# Design review: a nanobody against a MoaD/ThiS family protein

The target is a MoaD/ThiS family protein from Desulfarculaceae, a member of a family of small sulfur carriers with a ubiquitin-like fold.

Target sequence: MRVELSQAFEKAAGVPCLDISLPGPVSLRELLELLARERAFFAKYLSYQDDALLGAHLSVFCAGRLLKLDDAVDDGDTVKLFLPVTGG

The binder was a 122-residue nanobody, numbered sequentially along its chain rather than by an antibody scheme.

Starting design: QVQLQESGGGLVQAGGSLRLSCAASGNTSSIFSMGWYRQAPGKEREFVASIFRGGYTRYADSVKGRFTISRDNAKNTVYLQMNSLKPEDTAVYYCAVYIYSSGGTIILTPYWGQGTQVTVSS

Predicted starting complex, target first:
Amino acid sequence: MRVELSQAFEKAAGVPCLDISLPGPVSLRELLELLARERAFFAKYLSYQDDALLGAHLSVFCAGRLLKLDDAVDDGDTVKLFLPVTGG
Amino acid sequence: QVQLQESGGGLVQAGGSLRLSCAASGNTSSIFSMGWYRQAPGKEREFVASIFRGGYTRYADSVKGRFTISRDNAKNTVYLQMNSLKPEDTAVYYCAVYIYSSGGTIILTPYWGQGTQVTVSS
Repeated sequence: MRVELSQAFEKAAGVPCLDISLPGPVSLRELLELLARERAFFAKYLSYQDDALLGAHLSVFCAGRLLKLDDAVDDGDTVKLFLPVTGG
Repeated sequence: QVQLQESGGGLVQAGGSLRLSCAASGNTSSIFSMGWYRQAPGKEREFVASIFRGGYTRYADSVKGRFTISRDNAKNTVYLQMNSLKPEDTAVYYCAVYIYSSGGTIILTPYWGQGTQVTVSS
């Protein structure tokens, strides 16, 4: 799978995307833990324990749908990370 | 390499309890998560429970409230406490670990135990 980073995240993470080889489906929560292990910048998103709190700081899309923490992603998916519209 | 040793399976009557154990040895520093899957005869292997490095747990809906996963980090051992067992819980239970590696691409590699039989009689 691929994680595409918006320009705000690209600058902070130092890459435009991250490629991940998954042996099966993982939740968005698990994906965020992988990203944080690879890039320390993402560790702050692990403290947001529910969908409302996460959604105030991070929008995650797959196939045009906003993902919740318990939603699954698979090895063929492309996931896009954006800052939420509400905070500027 | 990671080596997995499972134990704790057996025959139990409906409503009973079992505790499964899985000890990981070898190169354990890269373990991302540890967990349990099960496979009943004629069915595909299905997720049961997992515990991640940060302590977060996840359960299949069919086992929530009845099964509890826990980990002893010092021993690299994961436990599955199975309570209120039902005949439909009958399966081979596999310990699974996902090993994290990175070298431009993040790779999760699965390692599987040999499985332990759990049989729940009515």

The site on the target comprised a strand from Leu18 to Ser21, a loop from Leu22 to Ser27, and a helical face bearing Arg29, Glu30, Glu33, Leu34, Arg37 and Glu38. The starting binder laid CDR1 and CDR2 against the helix, while CDR3 paired with the strand and also touched the loop and the helix's end.

All structures and outcomes here were computed by prediction, and none was measured in an assay. Each trial was compared with its parent, the best design up to that point.

## 1. Phe32→Arg

Phe32→Arg was predicted to be a large loss for binding. In the parent, this CDR1 ring packed against the target's Glu30, Glu33 and Leu34, whereas the variant could not be placed with confidence. Arginine might seem suited to two glutamates, but the ring probably served to cover the leucine and the nonpolar stems of those acids. The parent was kept.

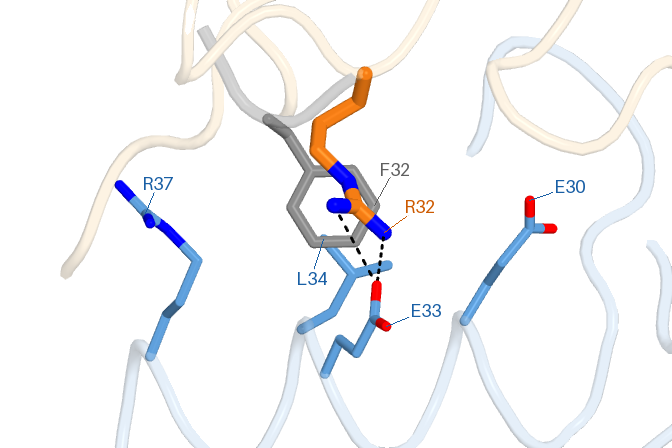
Phe32→Arg beside target Glu30, Glu33, Leu34 and Arg37, with the old side chain gray, the new one orange and target residues blue. Each close-up shows one of several predicted models, with close polar atoms joined by dashes; some don't hold up in repeat predictions, and the text doesn't count them.

## 2. Ser30→Tyr + Phe32→Tyr + Ser50→Trp

Swapping in Ser30→Tyr + Phe32→Tyr + Ser50→Trp left a much weaker predicted binder, and the set was dropped. Binder Ser30 in CDR1 and Ser50 in CDR2 had only grazed the target's Arg37 and Glu30, respectively. No reliable pose emerged. Two new rings and a hydroxyl on Phe32 may have crowded the helix, though the blame could not be divided.

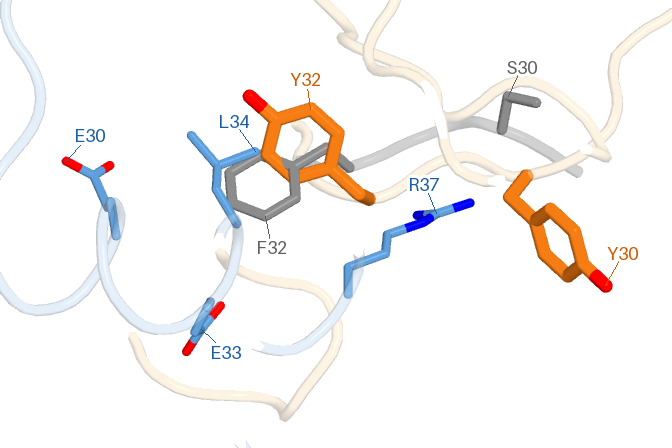
Phe32→Tyr and Ser30→Tyr, laid onto the parent's pose, near target Glu30, Glu33, Leu34 and Arg37.

## 3. Tyr98→His + Tyr100→Trp + Ile106→Leu

Applied to CDR3, Tyr98→His + Tyr100→Trp + Ile106→Leu was predicted to be highly detrimental and was not retained. Binder Tyr98 had rested on target Pro23, Tyr100 had covered Leu34 and Arg37 while hydrogen bonding to Glu38, and Ile106 had packed against Ile20 and Glu38. With three contact points reshaped and the new pose uncertain, no single cause could be identified.

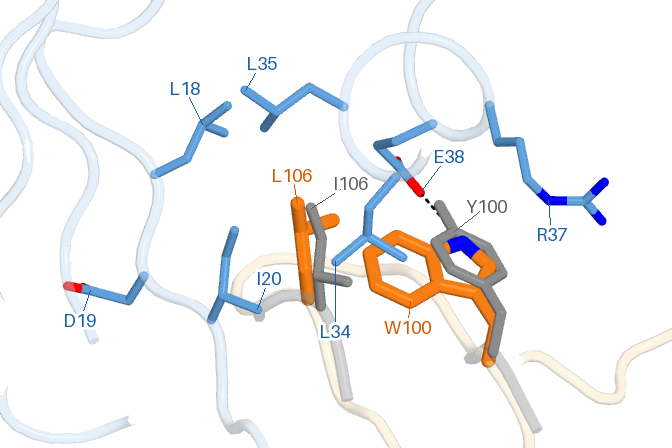
Ile106→Leu and Tyr100→Trp near target Ile20, Leu34, Arg37 and Glu38.

## 4. Phe52→Lys

Phe52→Lys came out as a loss for predicted binding, so the parent stood. The CDR2 phenylalanine had packed on target Glu30, and the lysine variant lacked a dependable pose. Nonpolar contact with that glutamate seemed more useful than another positive charge, perhaps because binder Arg58 already supplied a salt bridge to it.

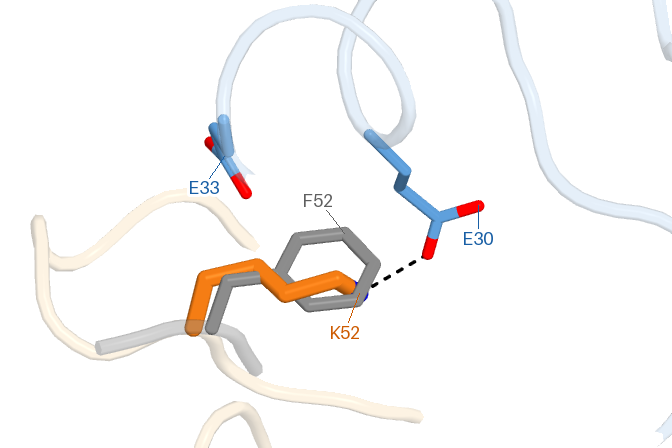
Phe52→Lys beside target Glu30 and Glu33.

## 5. Phe32→Leu + Ile107→Val + Leu108→Lys

Introducing Phe32→Leu + Ile107→Val + Leu108→Lys made the binder much weaker in the prediction, and it was set aside. Binder Phe32 and Leu108 had both touched target Leu34, with Leu108 also meeting Pro23 and Ile107 lying against Ser21. The variant's placement was unresolved. Putting a charge into this hydrophobic cluster was a plausible cause, but the two smaller side chains could also have contributed.

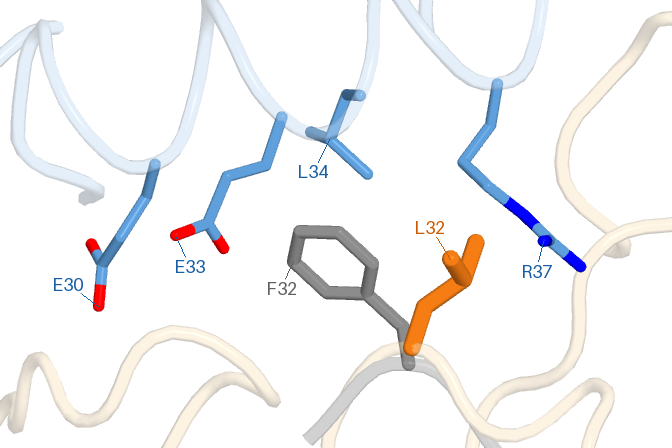
Phe32→Leu near target Glu30, Glu33, Leu34 and Arg37.

## 6. Ser30→Glu

In this binder, Ser30→Glu was predicted to be neutral. The CDR1 serine had scarcely reached target Arg37, while the glutamate formed a salt bridge with it. A charge pair at the edge of an interface often only repays the cost of displacing water, which may explain the lack of benefit. Serine stayed.

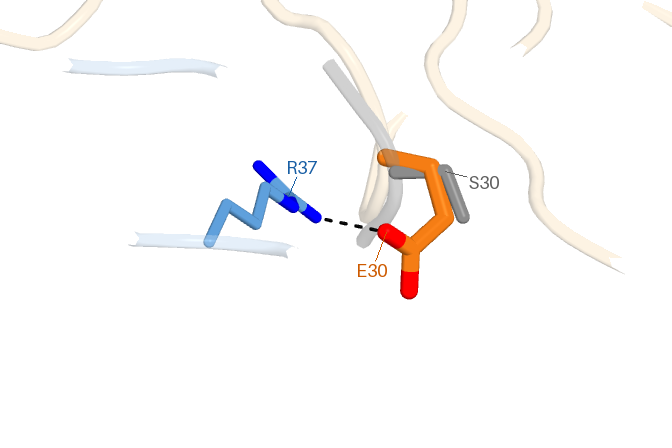
Ser30→Glu beside target Arg37.

## 7. Ile106→Met

Ile106→Met registered as a loss for computed binding and was discarded. This CDR3 isoleucine had made backbone hydrogen bonds with target Asp19 and Ser21 and packed on Ile20 and Glu38. Methionine gave no trustworthy pose. Isoleucine's β-branched side chain favors an extended backbone, so it may have supported strand pairing better than a flexible, unbranched one.

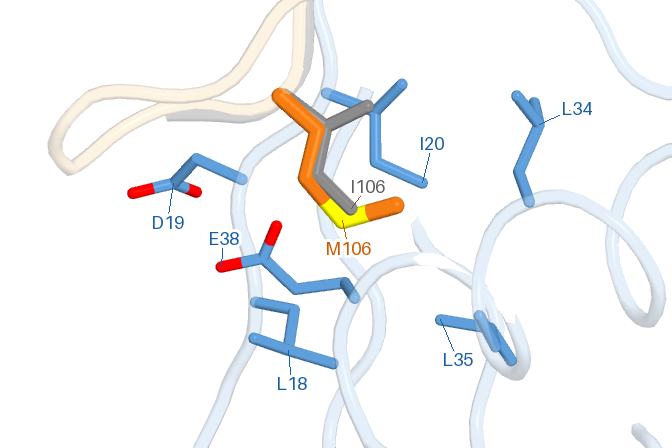
Ile106→Met near target Asp19, Ile20, Leu34 and Glu38.

## 8. Tyr56→Ser

Swapping in Tyr56→Ser left a weaker predicted binder. The CDR2 ring had packed against target Arg29, and the serine traded that contact for a hydrogen bond to Glu33. A broad aromatic surface against arginine was apparently worth more than one small polar contact, and tyrosine was kept.

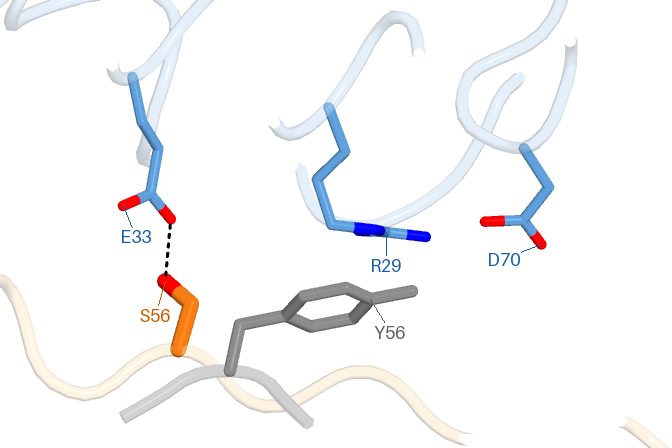
Tyr56→Ser near target Arg29, Glu33 and Asp70.

## 9. Phe52→Leu + Arg58→Lys + Thr105→His

Applied together, Phe52→Leu + Arg58→Lys + Thr105→His was predicted to be beneficial. In CDR2, Leu52 kept the packing on target Glu30 and extended it to Glu33, while Lys58 preserved the salt bridge to Glu30. In CDR3, His105 still lay against target Asp19 and Ile20 and added hydrogen bonds to the backbone and side chain of Ser21. Either set of new contacts might have helped, but no mutation was isolated. This design became the parent.

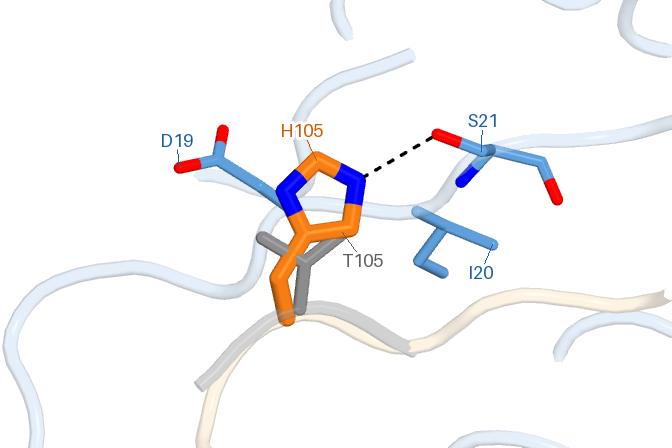
Thr105→His beside target Asp19, Ile20 and Ser21.

## 10. Tyr100→Arg

Tyr100→Arg amounted to a large predicted loss and was not carried forward. The tyrosine had combined packing on target Leu34 and Arg37 with a hydrogen bond to Glu38, and its replacement left the pose in doubt. Arginine could in principle pair with Glu38, but it probably covered the leucine poorly and brought like charge near Arg37.

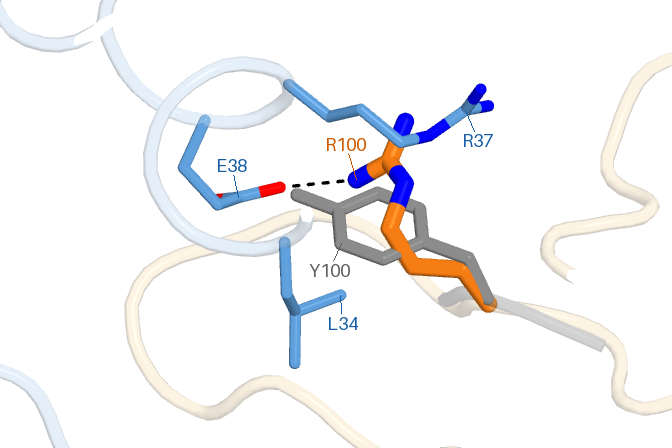
Tyr100→Arg near target Leu34, Arg37 and Glu38.

## 11. Tyr100→Phe + Ile106→Leu + Leu108→Val

With Tyr100→Phe + Ile106→Leu + Leu108→Val swapped in, the binder was expected to be much weaker, so the parent remained. Phenylalanine removed the hydroxyl available to target Glu38, and the other mutations reshaped both CDR3 residues that paired with the target strand. No convincing complex was obtained. Each substitution was chemically conservative, so the result suggested that hydrophobicity alone was not enough here.

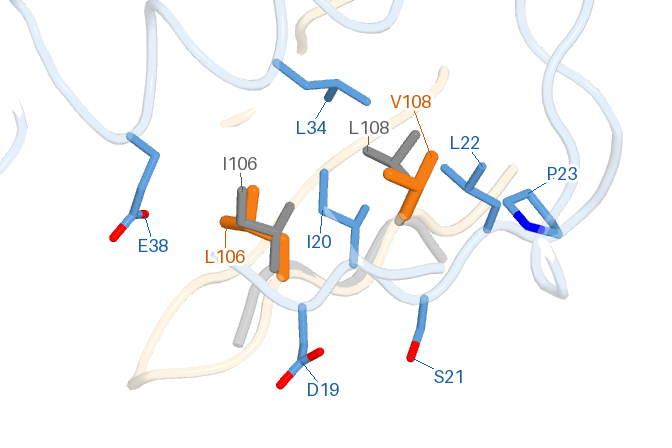
Ile106→Leu and Leu108→Val near target Ile20, Ser21, Pro23 and Leu34.

## 12. Leu108→Val

On its own, Leu108→Val was predicted to be detrimental, though less so than the preceding triple. Valine kept the backbone bond to target Ser21 and the packing on Pro23 and Leu34, and also touched Leu22. Elsewhere, binder Tyr100 gained a bond to the target Glu38 backbone, but binder Lys58 lost its salt bridge, Leu52 its contact with target Glu33, and His105 its bond to the target Ser21 backbone. The shorter side chain may have shifted how the nanobody sat. Leucine was retained.

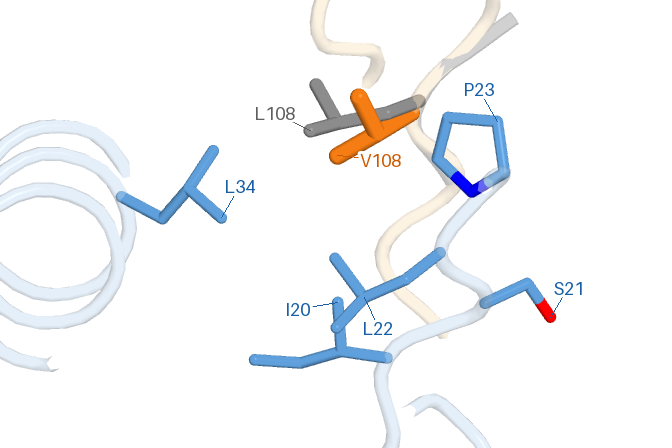
Leu108→Val beside target Ser21, Leu22, Pro23 and Leu34.

## 13. Gly54→Asn

Gly54→Asn was a gain for modelled binding. The CDR2 glycine had made no consistent target contact, while asparagine hydrogen bonded to target Glu33. Unlike Tyr56→Ser, this reached the glutamate without surrendering an existing contact, which probably explained the difference. The variant became the parent.

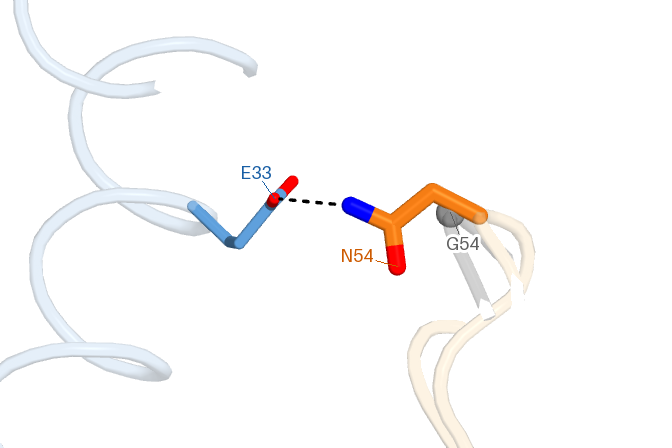
Gly54→Asn beside target Glu33.

## 14. Ser102→Asn + Gly104→Lys + Ile107→Arg

Bringing in Ser102→Asn + Gly104→Lys + Ile107→Arg left a far weaker predicted binder, and the set was dropped. Binder Asn102 lost the serine's hydrogen bond to target Glu38, Lys104 found no steady partner, and Arg107 packed on Ser21 as isoleucine had. Binder His105 also lost its contacts with target Ile20 and the Ser21 backbone. The CDR3 tip may have been distorted, but the responsible mutation was unclear.

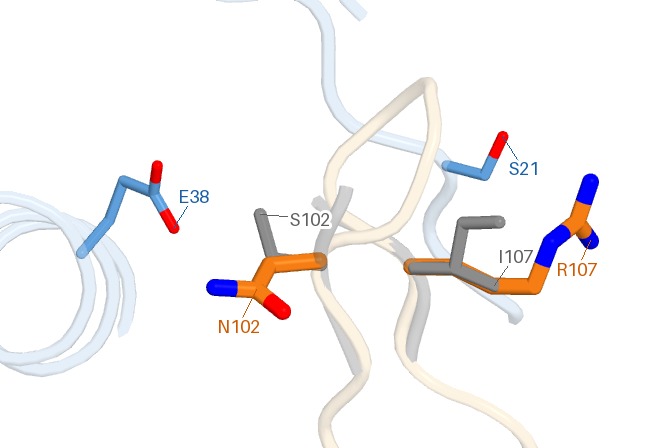
Ile107→Arg and Ser102→Asn near target Ser21 and Glu38.

## 15. Tyr100→Ser

Applied to this parent, Tyr100→Ser was predicted to be strongly detrimental. Serine hydrogen bonded to target Arg37 and Glu38 but no longer covered Leu34. Binder Gly103 and Ile106 picked up target Arg39, and Ile106 reached Leu34, while binder Ile31 and Ser102 lost their bonds to target Arg37 and Glu38, respectively. As with Tyr100→Arg, polar groups seemed unable to replace the ring's packing. Tyrosine stayed.

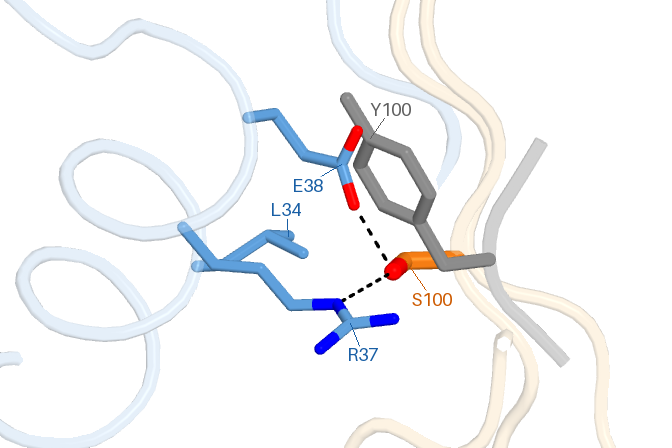
Tyr100→Ser near target Leu34, Arg37 and Glu38.

## 16. Lys58→Arg

Lys58→Arg made essentially no difference to predicted binding, and lysine was kept. The restored arginine maintained the salt bridge to target Glu30 and also packed on it. Binder Phe32 lost contact with that glutamate, while Ile106 gained target Leu34. Either cation appeared adequate, suggesting that the gain in trial 9 came from its other mutations.

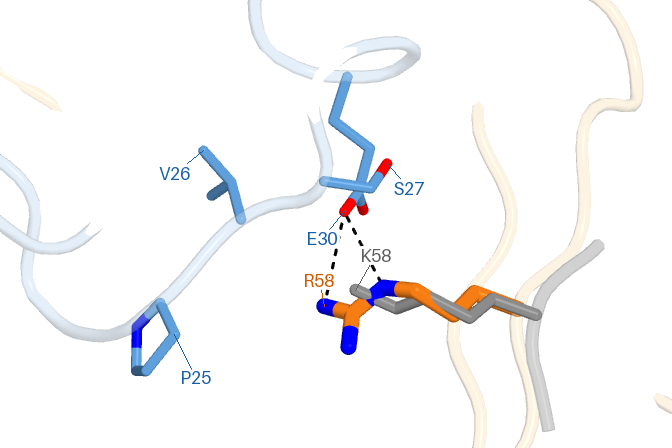
Lys58→Arg near target Pro25, Val26, Ser27 and Glu30.

## 17. Phe32→Leu + Leu52→Gly + Ser102→Arg

Swapping in Phe32→Leu + Leu52→Gly + Ser102→Arg gave a much weaker binder by prediction, with no reliable pose, so it went no further. The first two mutations shrank or removed side chains covering target Glu30 and Glu33, and the third replaced a small hydrogen bond partner of Glu38. Reduced packing on the helix was a reasonable suspect, though the effects could not be separated.

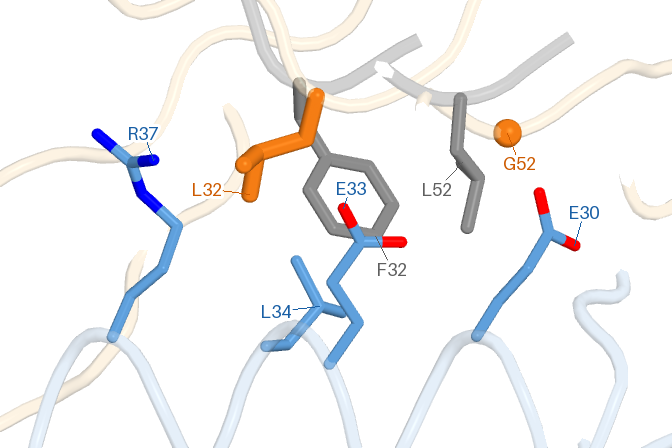
Phe32→Leu and Leu52→Gly near target Glu30, Glu33, Leu34 and Arg37.

## 18. His105→Lys

In this background, His105→Lys was predicted to be neutral, and histidine was retained. Lysine packed along target Asp19, Ile20 and Ser21 but made neither of the histidine's hydrogen bonds to Ser21. Those bonds therefore looked dispensable when another side chain could cover the strand.

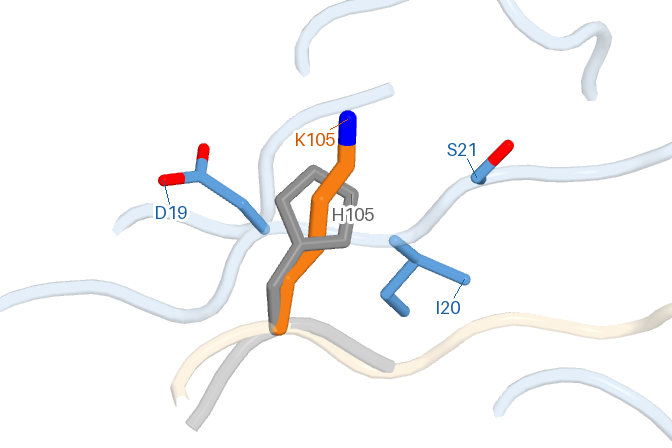
His105→Lys beside target Asp19, Ile20 and Ser21.

## 19. Tyr98→Trp

Tyr98→Trp was a gain for predicted binding and was carried forward. The CDR3 tyrosine had touched only target Pro23, while tryptophan spread across Pro23, Gly24 and Val26. The larger ring probably covered more of this nonpolar loop, outweighing the loss of binder His105's bond to the target Ser21 backbone.

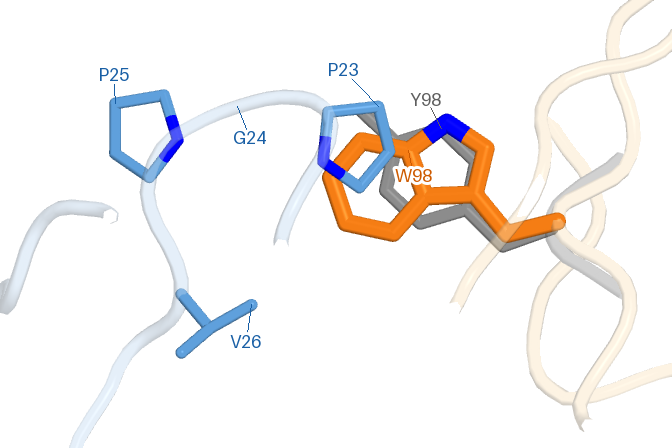
Tyr98→Trp beside target Pro23, Gly24, Pro25 and Val26.

## The final design

The best design carried Phe52→Leu + Gly54→Asn + Arg58→Lys + Tyr98→Trp + Thr105→His. It was predicted to bind far better than the starting nanobody, with a confidently modelled interface.

Final sequence: QVQLQESGGGLVQAGGSLRLSCAASGNTSSIFSMGWYRQAPGKEREFVASILRNGYTKYADSVKGRFTISRDNAKNTVYLQMNSLKPEDTAVYYCAVWIYSSGGHIILTPYWGQGTQVTVSS

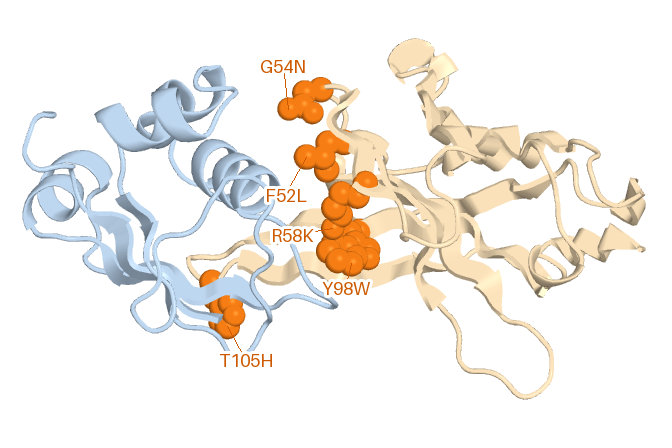
The final complex, with the target pale blue, the binder pale orange and side chains that differ from the start as orange spheres.

## What this target wants from a binder

The predictions favored nonpolar cover over the target's Leu34 and Pro23 loop. On the binder, that meant phenylalanine at 32, tyrosine at 100, leucine at 108 and tryptophan at 98. They also favored a CDR3 backbone paired with target Asp19 and Ser21, with isoleucine at binder position 106.

Along the target helix, the preferred binder residues were leucine at 52 against Glu30 and Glu33, asparagine at 54 for Glu33, tyrosine at 56 against Arg29, and lysine or arginine at 58 for Glu30. Binder Ser102 supplied a hydrogen bond to target Glu38, though it was never varied alone. Binder position 30 tolerated serine or glutamate, and 105 histidine or lysine.

The predictions argued against treating the target's glutamates as an invitation to add positive charge, which fared badly at binder positions 32, 52 and 100. They also disfavored shrinking binder Tyr56, Tyr100 or Leu108, even when new contacts appeared. The changes they rewarded extended the interface while preserving its existing packing.